# Mutating a minibinder against a Lacticaseibacillus reductase

Target reductase: MLVKYKRDYQKIAMGFLSFEPDLKVLSNLQSELKLFAEDAGHQLYLYKDADNDFSGVVGIEDGDGYVLVRHLQLAPALRNQETINTVLDELASIVGARRIMGSLETTPLIMRWEEHRREP

Starting binder: SFEEMLIKRAEKLTKEETKDPKIFKEQLKYFKKAIKLGVKRHGDPEYHKAVINIVDKDVPRPVRQAERRARQ

The predicted pose of the binder on its target:
């Protein structure tokens, strides 16, 4: 279940974002967190797994008629296509009619998710 | 073609971020693959502006990351 970021979740969100190599540098991490948590046109979510534990982070950027998945980081045990599909299904419910697009890095995840949705 | 234009754009942006020929070749190979997938999925004409914007934002950061790792 995706939960909108609150400042109470700051350390948890930073932990998951720091899986990205560039964000292991604290100043980069702090800037990225501020951008996605506070700046207009960006949204940050935490993922709660089936055990009600925070187990991931999703960062999106608003575009003209679309949302861009910029960050999708999961706890190591949940880094599988089933969990990614669950997260993106929930994101699609949140963003409504807007198209979910991927960055150069996240596009393969978006494509696999979309192919899985269309299978009967 | 739109894909060829994006690849040239990624090449220009990668050259602006690194002078290391190993980093340049490795990152550009990745971007060419990623751009091909992105155009296949998001290449409808109504999204061309969005895809250009994505390339512009997505190329510089991984190149800078690769340079930082190489210096450590």
């Amino acid at each position: 279940m995706l939960v909108k970021y609150k400042r109470d979740y700051q350390k948890i969100a930073m932990g998951f974002l720091s899986f990205e190599p560039d964000l292991k540098v604290l100043s980069n991490l702090q800037s990225e967190l501020k951008l996605f948590a506070e700046d207009a046109g960006h949204q940050l979510y935490l993922y709660k797994d089936a055990d009600n534990d925070f187990s991931g982070v999703v960062g999106i950027e608003d575009g003209d008629g679309y949302v861009l998945v910029r960050h999708l980081q999961l706890a190591p045990a949940l880094r599988n296509q089933e969990t990614i599909n669950t997260v993106l299904d929930e994101l699609a419910s949140i963003v409504g009619a807007r198209r979910i697009m991927g960055s150069l890095e996240t596009t393969p995840l978006i494509m696999r998710w979309e192919e899985h949705r269309r299978e009967p | 073609s739109f894909e060829e234009m994006l690849i040239k754009r990624a090449e220009k942006l990668t050259k602006e971020e690194t002078k290391d020929p190993k980093i340049f070749k490795e990152q550009l190979k990745y971007f060419k693959k990623a751009i091909k997938l992105g155009v296949k999925r998001h290449g409808d004409p109504e999204y061309h502006k969005a895809v250009i914007n994505i390339v512009d934002k997505d190329v510089p950061r991984p190149v800078r990351q690769a340079e930082r790792r190489a210096r450590q």

All structures and outcomes here were computed rather than measured, so read every effect on binding as a prediction.

## Design 1: G38→L

Binder G38, in helix 2, only grazed target T107. Due to G38→L, the predicted interaction was reinforced, and this design became the baseline, the best so far. The leucine packed against target L104, probably supplying hydrophobic contact that glycine, lacking a side chain, could not.

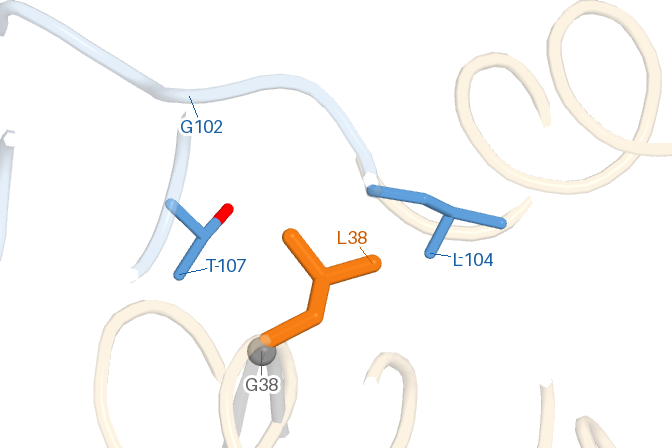
G38→L near target G102, L104 and T107, with the old side chain gray, the new one orange and target residues blue. Throughout, dashed lines are the polar contacts of just the one model drawn; the text follows the consensus of the predictions, so the two can differ.

## Design 2: I35→M/H42→F

In helix 2, I35 brushed target L104, while H42 lay against target M101 and hydrogen-bonded to the G102 backbone. When introduced together, the mutations impaired predicted binding. M35 remained peripheral, F42 met target R99 and M101 without the hydrogen bond, and binder L37 and L38 lost contact with target P108 and L104, respectively. Those losses may explain the decline.

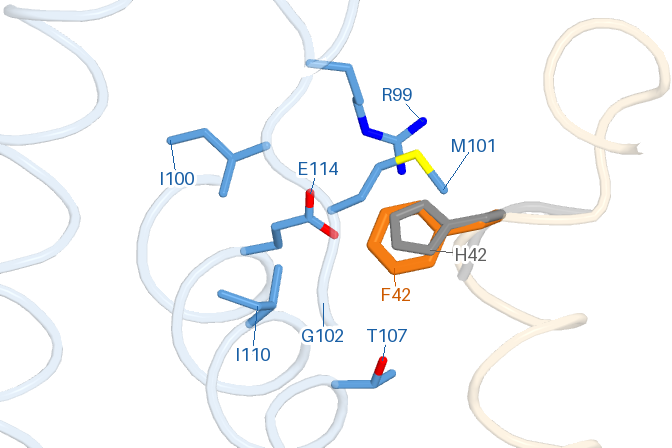
H42→F near target R99, M101 and G102.

## Design 3: L37→K/V55→N

Binder L37 rested on target P108 and M111, and V55, in helix 3, skimmed target L104. For this variant, modeled association was strongly disfavored relative to the baseline. No reliable bound arrangement emerged. Placing charged or polar groups beside nonpolar surface may have been costly, though either mutation could be responsible.

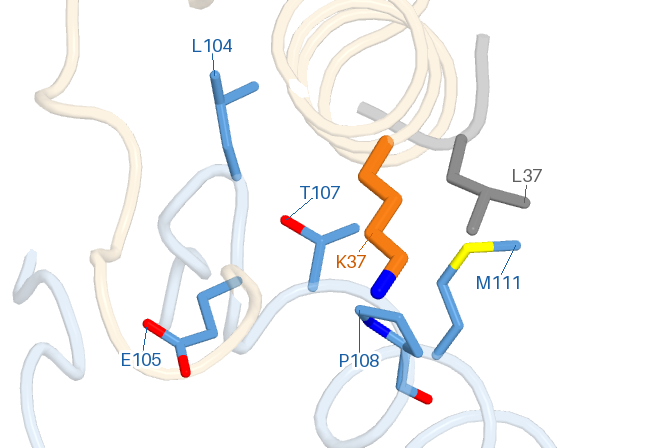
L37→K superimposed on the earlier design's pose, near target T107, P108 and M111.

## Design 4: R41→V/H42→F

Binder R41 touched target M111, formed a salt bridge with E114 and sat near the positive R99, to which it made a backbone hydrogen bond. Binder H42 contacted target M101 and G102. Given both mutations, the variant was expected to far surpass the baseline, and it replaced it.

V41 kept the backbone bond and packed against target T107 and M111, while F42 reached target R99, M101, T107 and I110. Nonpolar packing and relief of charge repulsion plausibly outweighed losing the salt bridges to target E114 and between binder D44 and target R99.

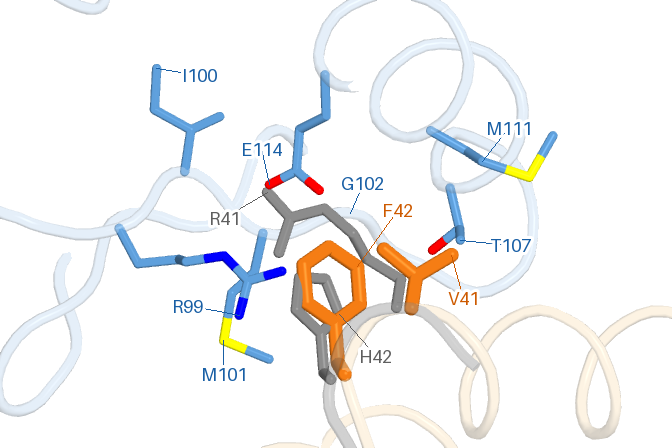
R41→V/H42→F near target R99, M101, T107, M111 and E114.

## Design 5: L37→F/R61→E

Binder L37 covered target T107, P108 and M111, and R61, in helix 3, formed salt bridges with target D22 and E32. Due to these mutations, the modeled interaction was undermined. F37 lost target T107, and E61 found no lasting partner, presumably because glutamate cannot pair with those acidic residues.

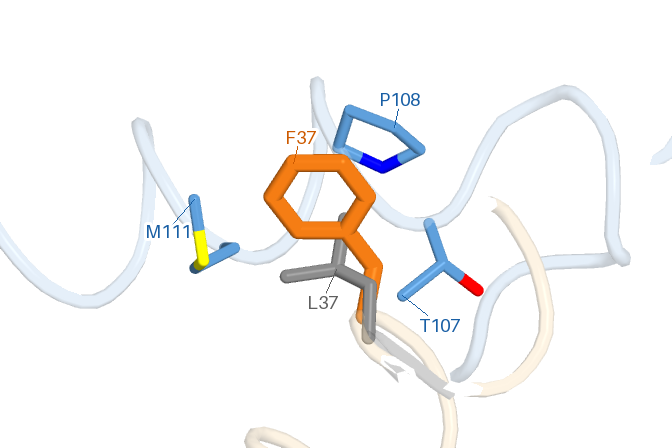
L37→F beside target T107, P108 and M111.

## Design 6: Y47→F

Binder Y47, in helix 3, leaned on target R99 and M101. Introducing Y47→F had essentially no effect on predicted binding, so the baseline stood. Phenylalanine kept both contacts, suggesting that the ring mattered more than the hydroxyl.

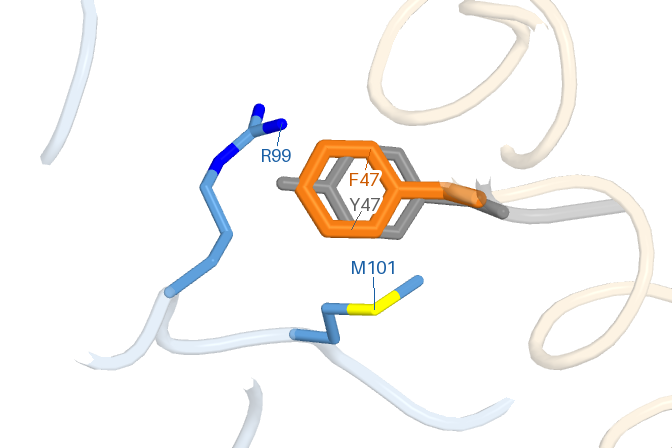
Y47→F beside target R99 and M101.

## Design 7: L37→W/D58→K

Binder L37 touched target T107, P108 and M111. In helix 3, D58 formed a salt bridge with target R70, packed against L104 and hydrogen-bonded to its backbone. For the binder carrying both mutations, predicted association was heavily disfavored. The complex could not be placed with confidence. Lysine may have repelled target R70, and tryptophan may have been too bulky.

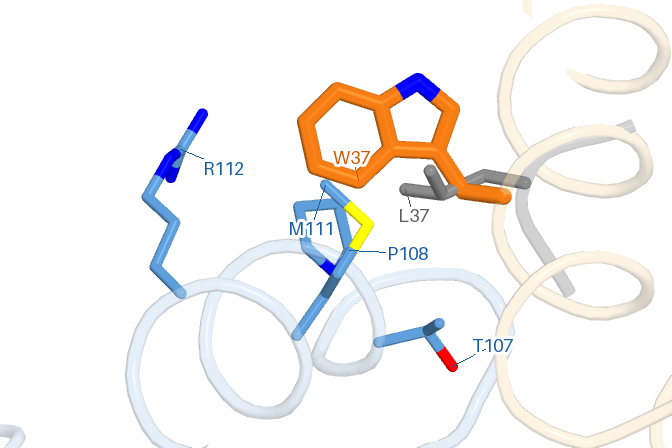
L37→W near target T107, P108, M111 and R112.

## Design 8: F42→H/Q65→E

Binder F42 contacted target R99, M101, T107 and I110, while Q65, in helix 3, met target P21 and D22. Given this pair, the variant was expected to roughly equal the baseline, which was retained. H42 kept target M101 and hydrogen-bonded to R99 and the G102 backbone, and E65 still touched target D22. Hydrogen bonds may have offset lost packing, hinting that the gain in design 4 did not require phenylalanine.

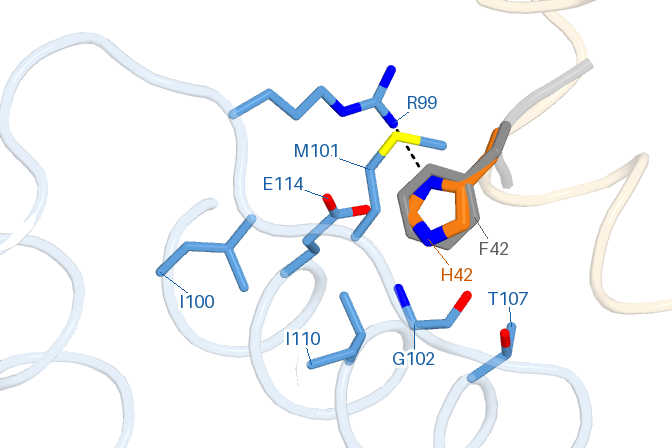
F42→H among target R99, M101, G102, T107 and I110.

## Design 9: I35→L/L37→F

Binder I35 scarcely reached target L104, whereas L37 sat on target T107, P108 and M111. Due to the two mutations, the computed interaction weakened. L35 now packed against target L104, but F37 again lost target T107. Both designs containing F37 fared worse, suggesting a poorer fit for the ring, although neither isolated it.

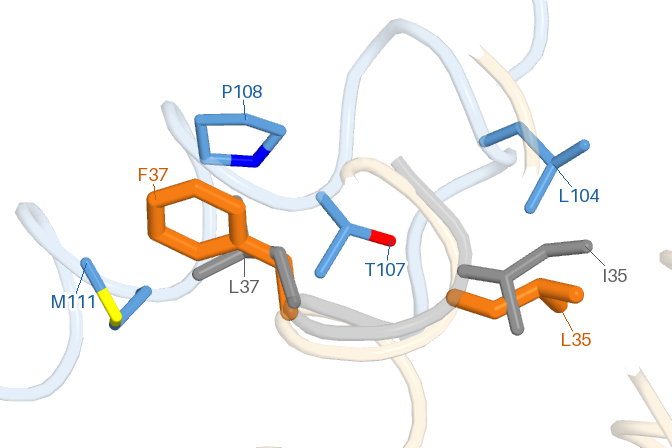
I35→L/L37→F near target L104, T107, P108 and M111.

## Design 10: V41→L/D58→Y

Binder V41 packed against target T107 and M111, and D58 engaged target R70 and L104. When introduced into the baseline, the mutations greatly impaired predicted binding. Y58 hydrogen-bonded to target E61 but lacked aspartate's salt bridge and backbone bond. L41 reached target I110, while binder L37 lost target T107 and F42 lost both. Crowding by leucine and the missing aspartate could each have contributed.

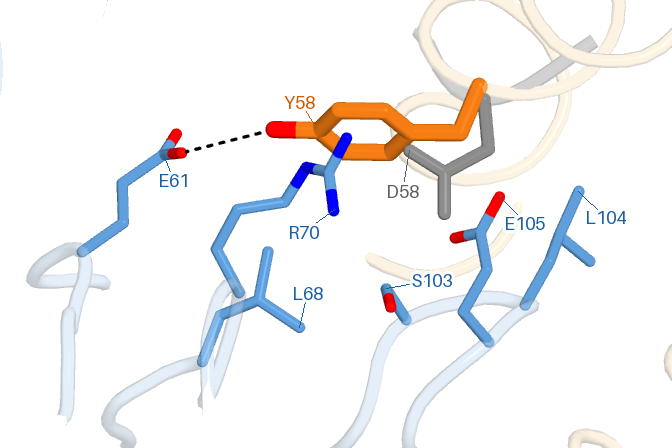
D58→Y near target E61, R70 and L104.

## Design 11: F31→S/V41→A

In helix 2, F31 lay against target L104, and V41 against target T107 and M111. With both side chains shortened, modeled association was disfavored relative to the baseline. S31 made no persistent contact, and A41 kept its backbone bond and target M111 but lost T107. The smaller residues probably buried less nonpolar surface.

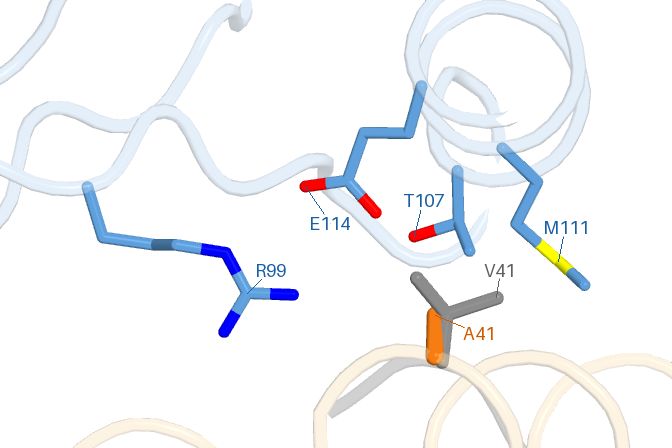
V41→A near target R99, T107 and M111.

## Design 12: A34→L/K57→E

Binder A34, in helix 2, touched target L104, while K57, in helix 3, paired with target E61 close to the positive R70. Given these mutations, the variant was expected to fall short of the baseline. L34 still met target L104, E57 formed a salt bridge with target R70 instead, and binder L37 lost target T107. These contacts do not clearly explain the decline.

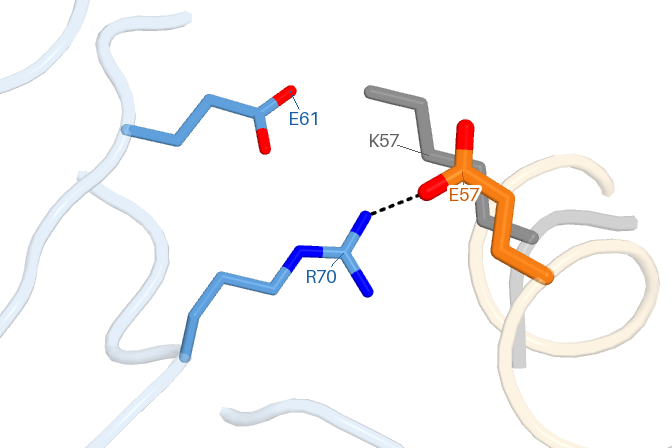
K57→E beside target E61 and R70.

## Design 13: I54→G/V59→Y

In helix 3, I54 nestled against target L68 and S103, and V59 grazed target L104. Due to this pair, the predicted interaction was severely undermined. No dependable model of the complex resulted. Glycine could have left a cavity and destabilized the helix, while tyrosine might have clashed.

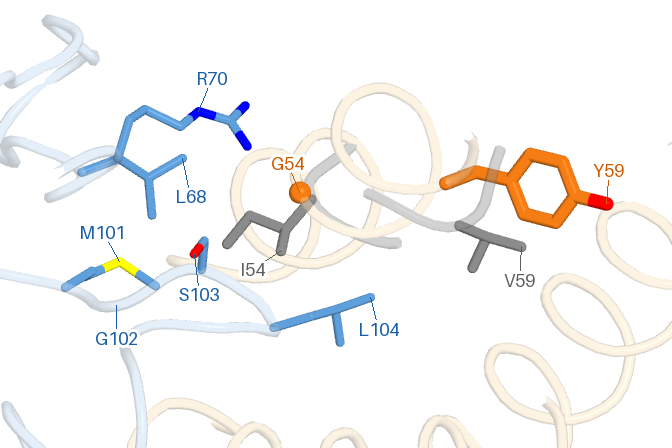
I54→G/V59→Y near target L68, S103 and L104.

## Design 14: Y47→D/Q65→M

Binder Y47 contacted target R99 and M101, and Q65 contacted target P21 and D22. Once introduced, the mutations impaired computed binding. Binder D47 and E46 formed salt bridges with target R99, and M65 touched target D22 and N28. However, target R99 lost its backbone bond with binder V41 and its packing with F42, suggesting that the new charge pairs were a poor exchange.

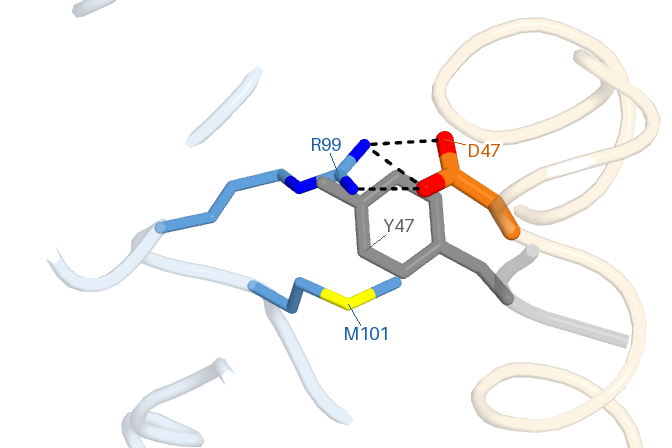
Y47→D beside target R99 and M101.

## Design 15: A34→K/P62→I

Binder A34 touched target L104, while P62, in helix 3, had no consistent target partner. For the binder carrying both mutations, predicted association was favored, making it the new baseline. K34 kept the contact, I62 packed against target L104 and E105, and binder R61 gained a salt bridge with target E105. Added contacts and removal of a helix-disrupting proline may have outweighed the approach of binder D58 and R61 to like charges, but neither mutation was tested alone.

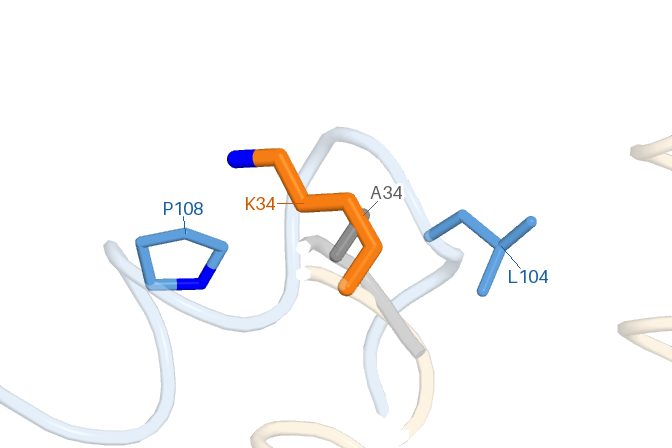
A34→K near target L104 and P108.

## Design 16: F42→Y

Binder F42 sat among target R99, M101, T107 and I110. Given F42→Y, the variant was expected to bind less well than the baseline. Y42 hydrogen-bonded to the target G102 backbone but lost T107 and I110, and binder V41 lost its backbone bond. Since the polar histidine was tolerated in design 8, tyrosine's extra length is a likelier cause than polarity alone.

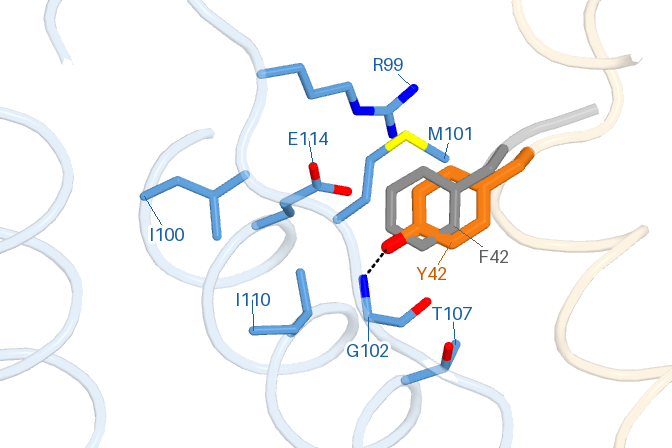
F42→Y among target R99, M101, G102, T107 and I110.

## What this target wants from a binder

Design 15 was best overall, carrying A34→K/G38→L/R41→V/H42→F/P62→I, and was predicted to bind far better than the start.

Final binder: SFEEMLIKRAEKLTKEETKDPKIFKEQLKYFKKKIKLLVKVFGDPEYHKAVINIVDKDVPRIVRQAERRARQ

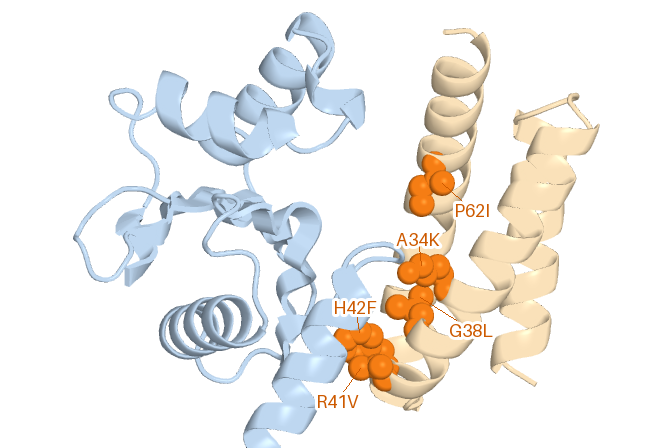
The final complex, with the target pale blue, the binder pale orange and side chains that differ from the start as orange spheres.

The predictions favor a largely nonpolar face on helix 2, covering target M101, L104, T107, P108, I110 and M111. On the binder, that means leucine at 37 and 38, a compact valine at 41, and phenylalanine at 31 and 42, with histidine a possible alternative at 42.

On helix 3, they favor an aromatic ring at 47 against target R99 and M101, and isoleucine at 54 against target L68 and S103. Binder I62, introduced alongside K34, extends the packing around target L104. Charged binder residues complete the interface: K57 pairs with target E61, D58 with target R70, and R61 with target E105.

The predictions argue against tyrosine at 42. With less certainty, because these mutations came in pairs, they also discourage aromatic or charged residues at 37, resizing V41, stripping the large side chains from 31, 47 or 54, and reversing the charges at 57, 58 or 61.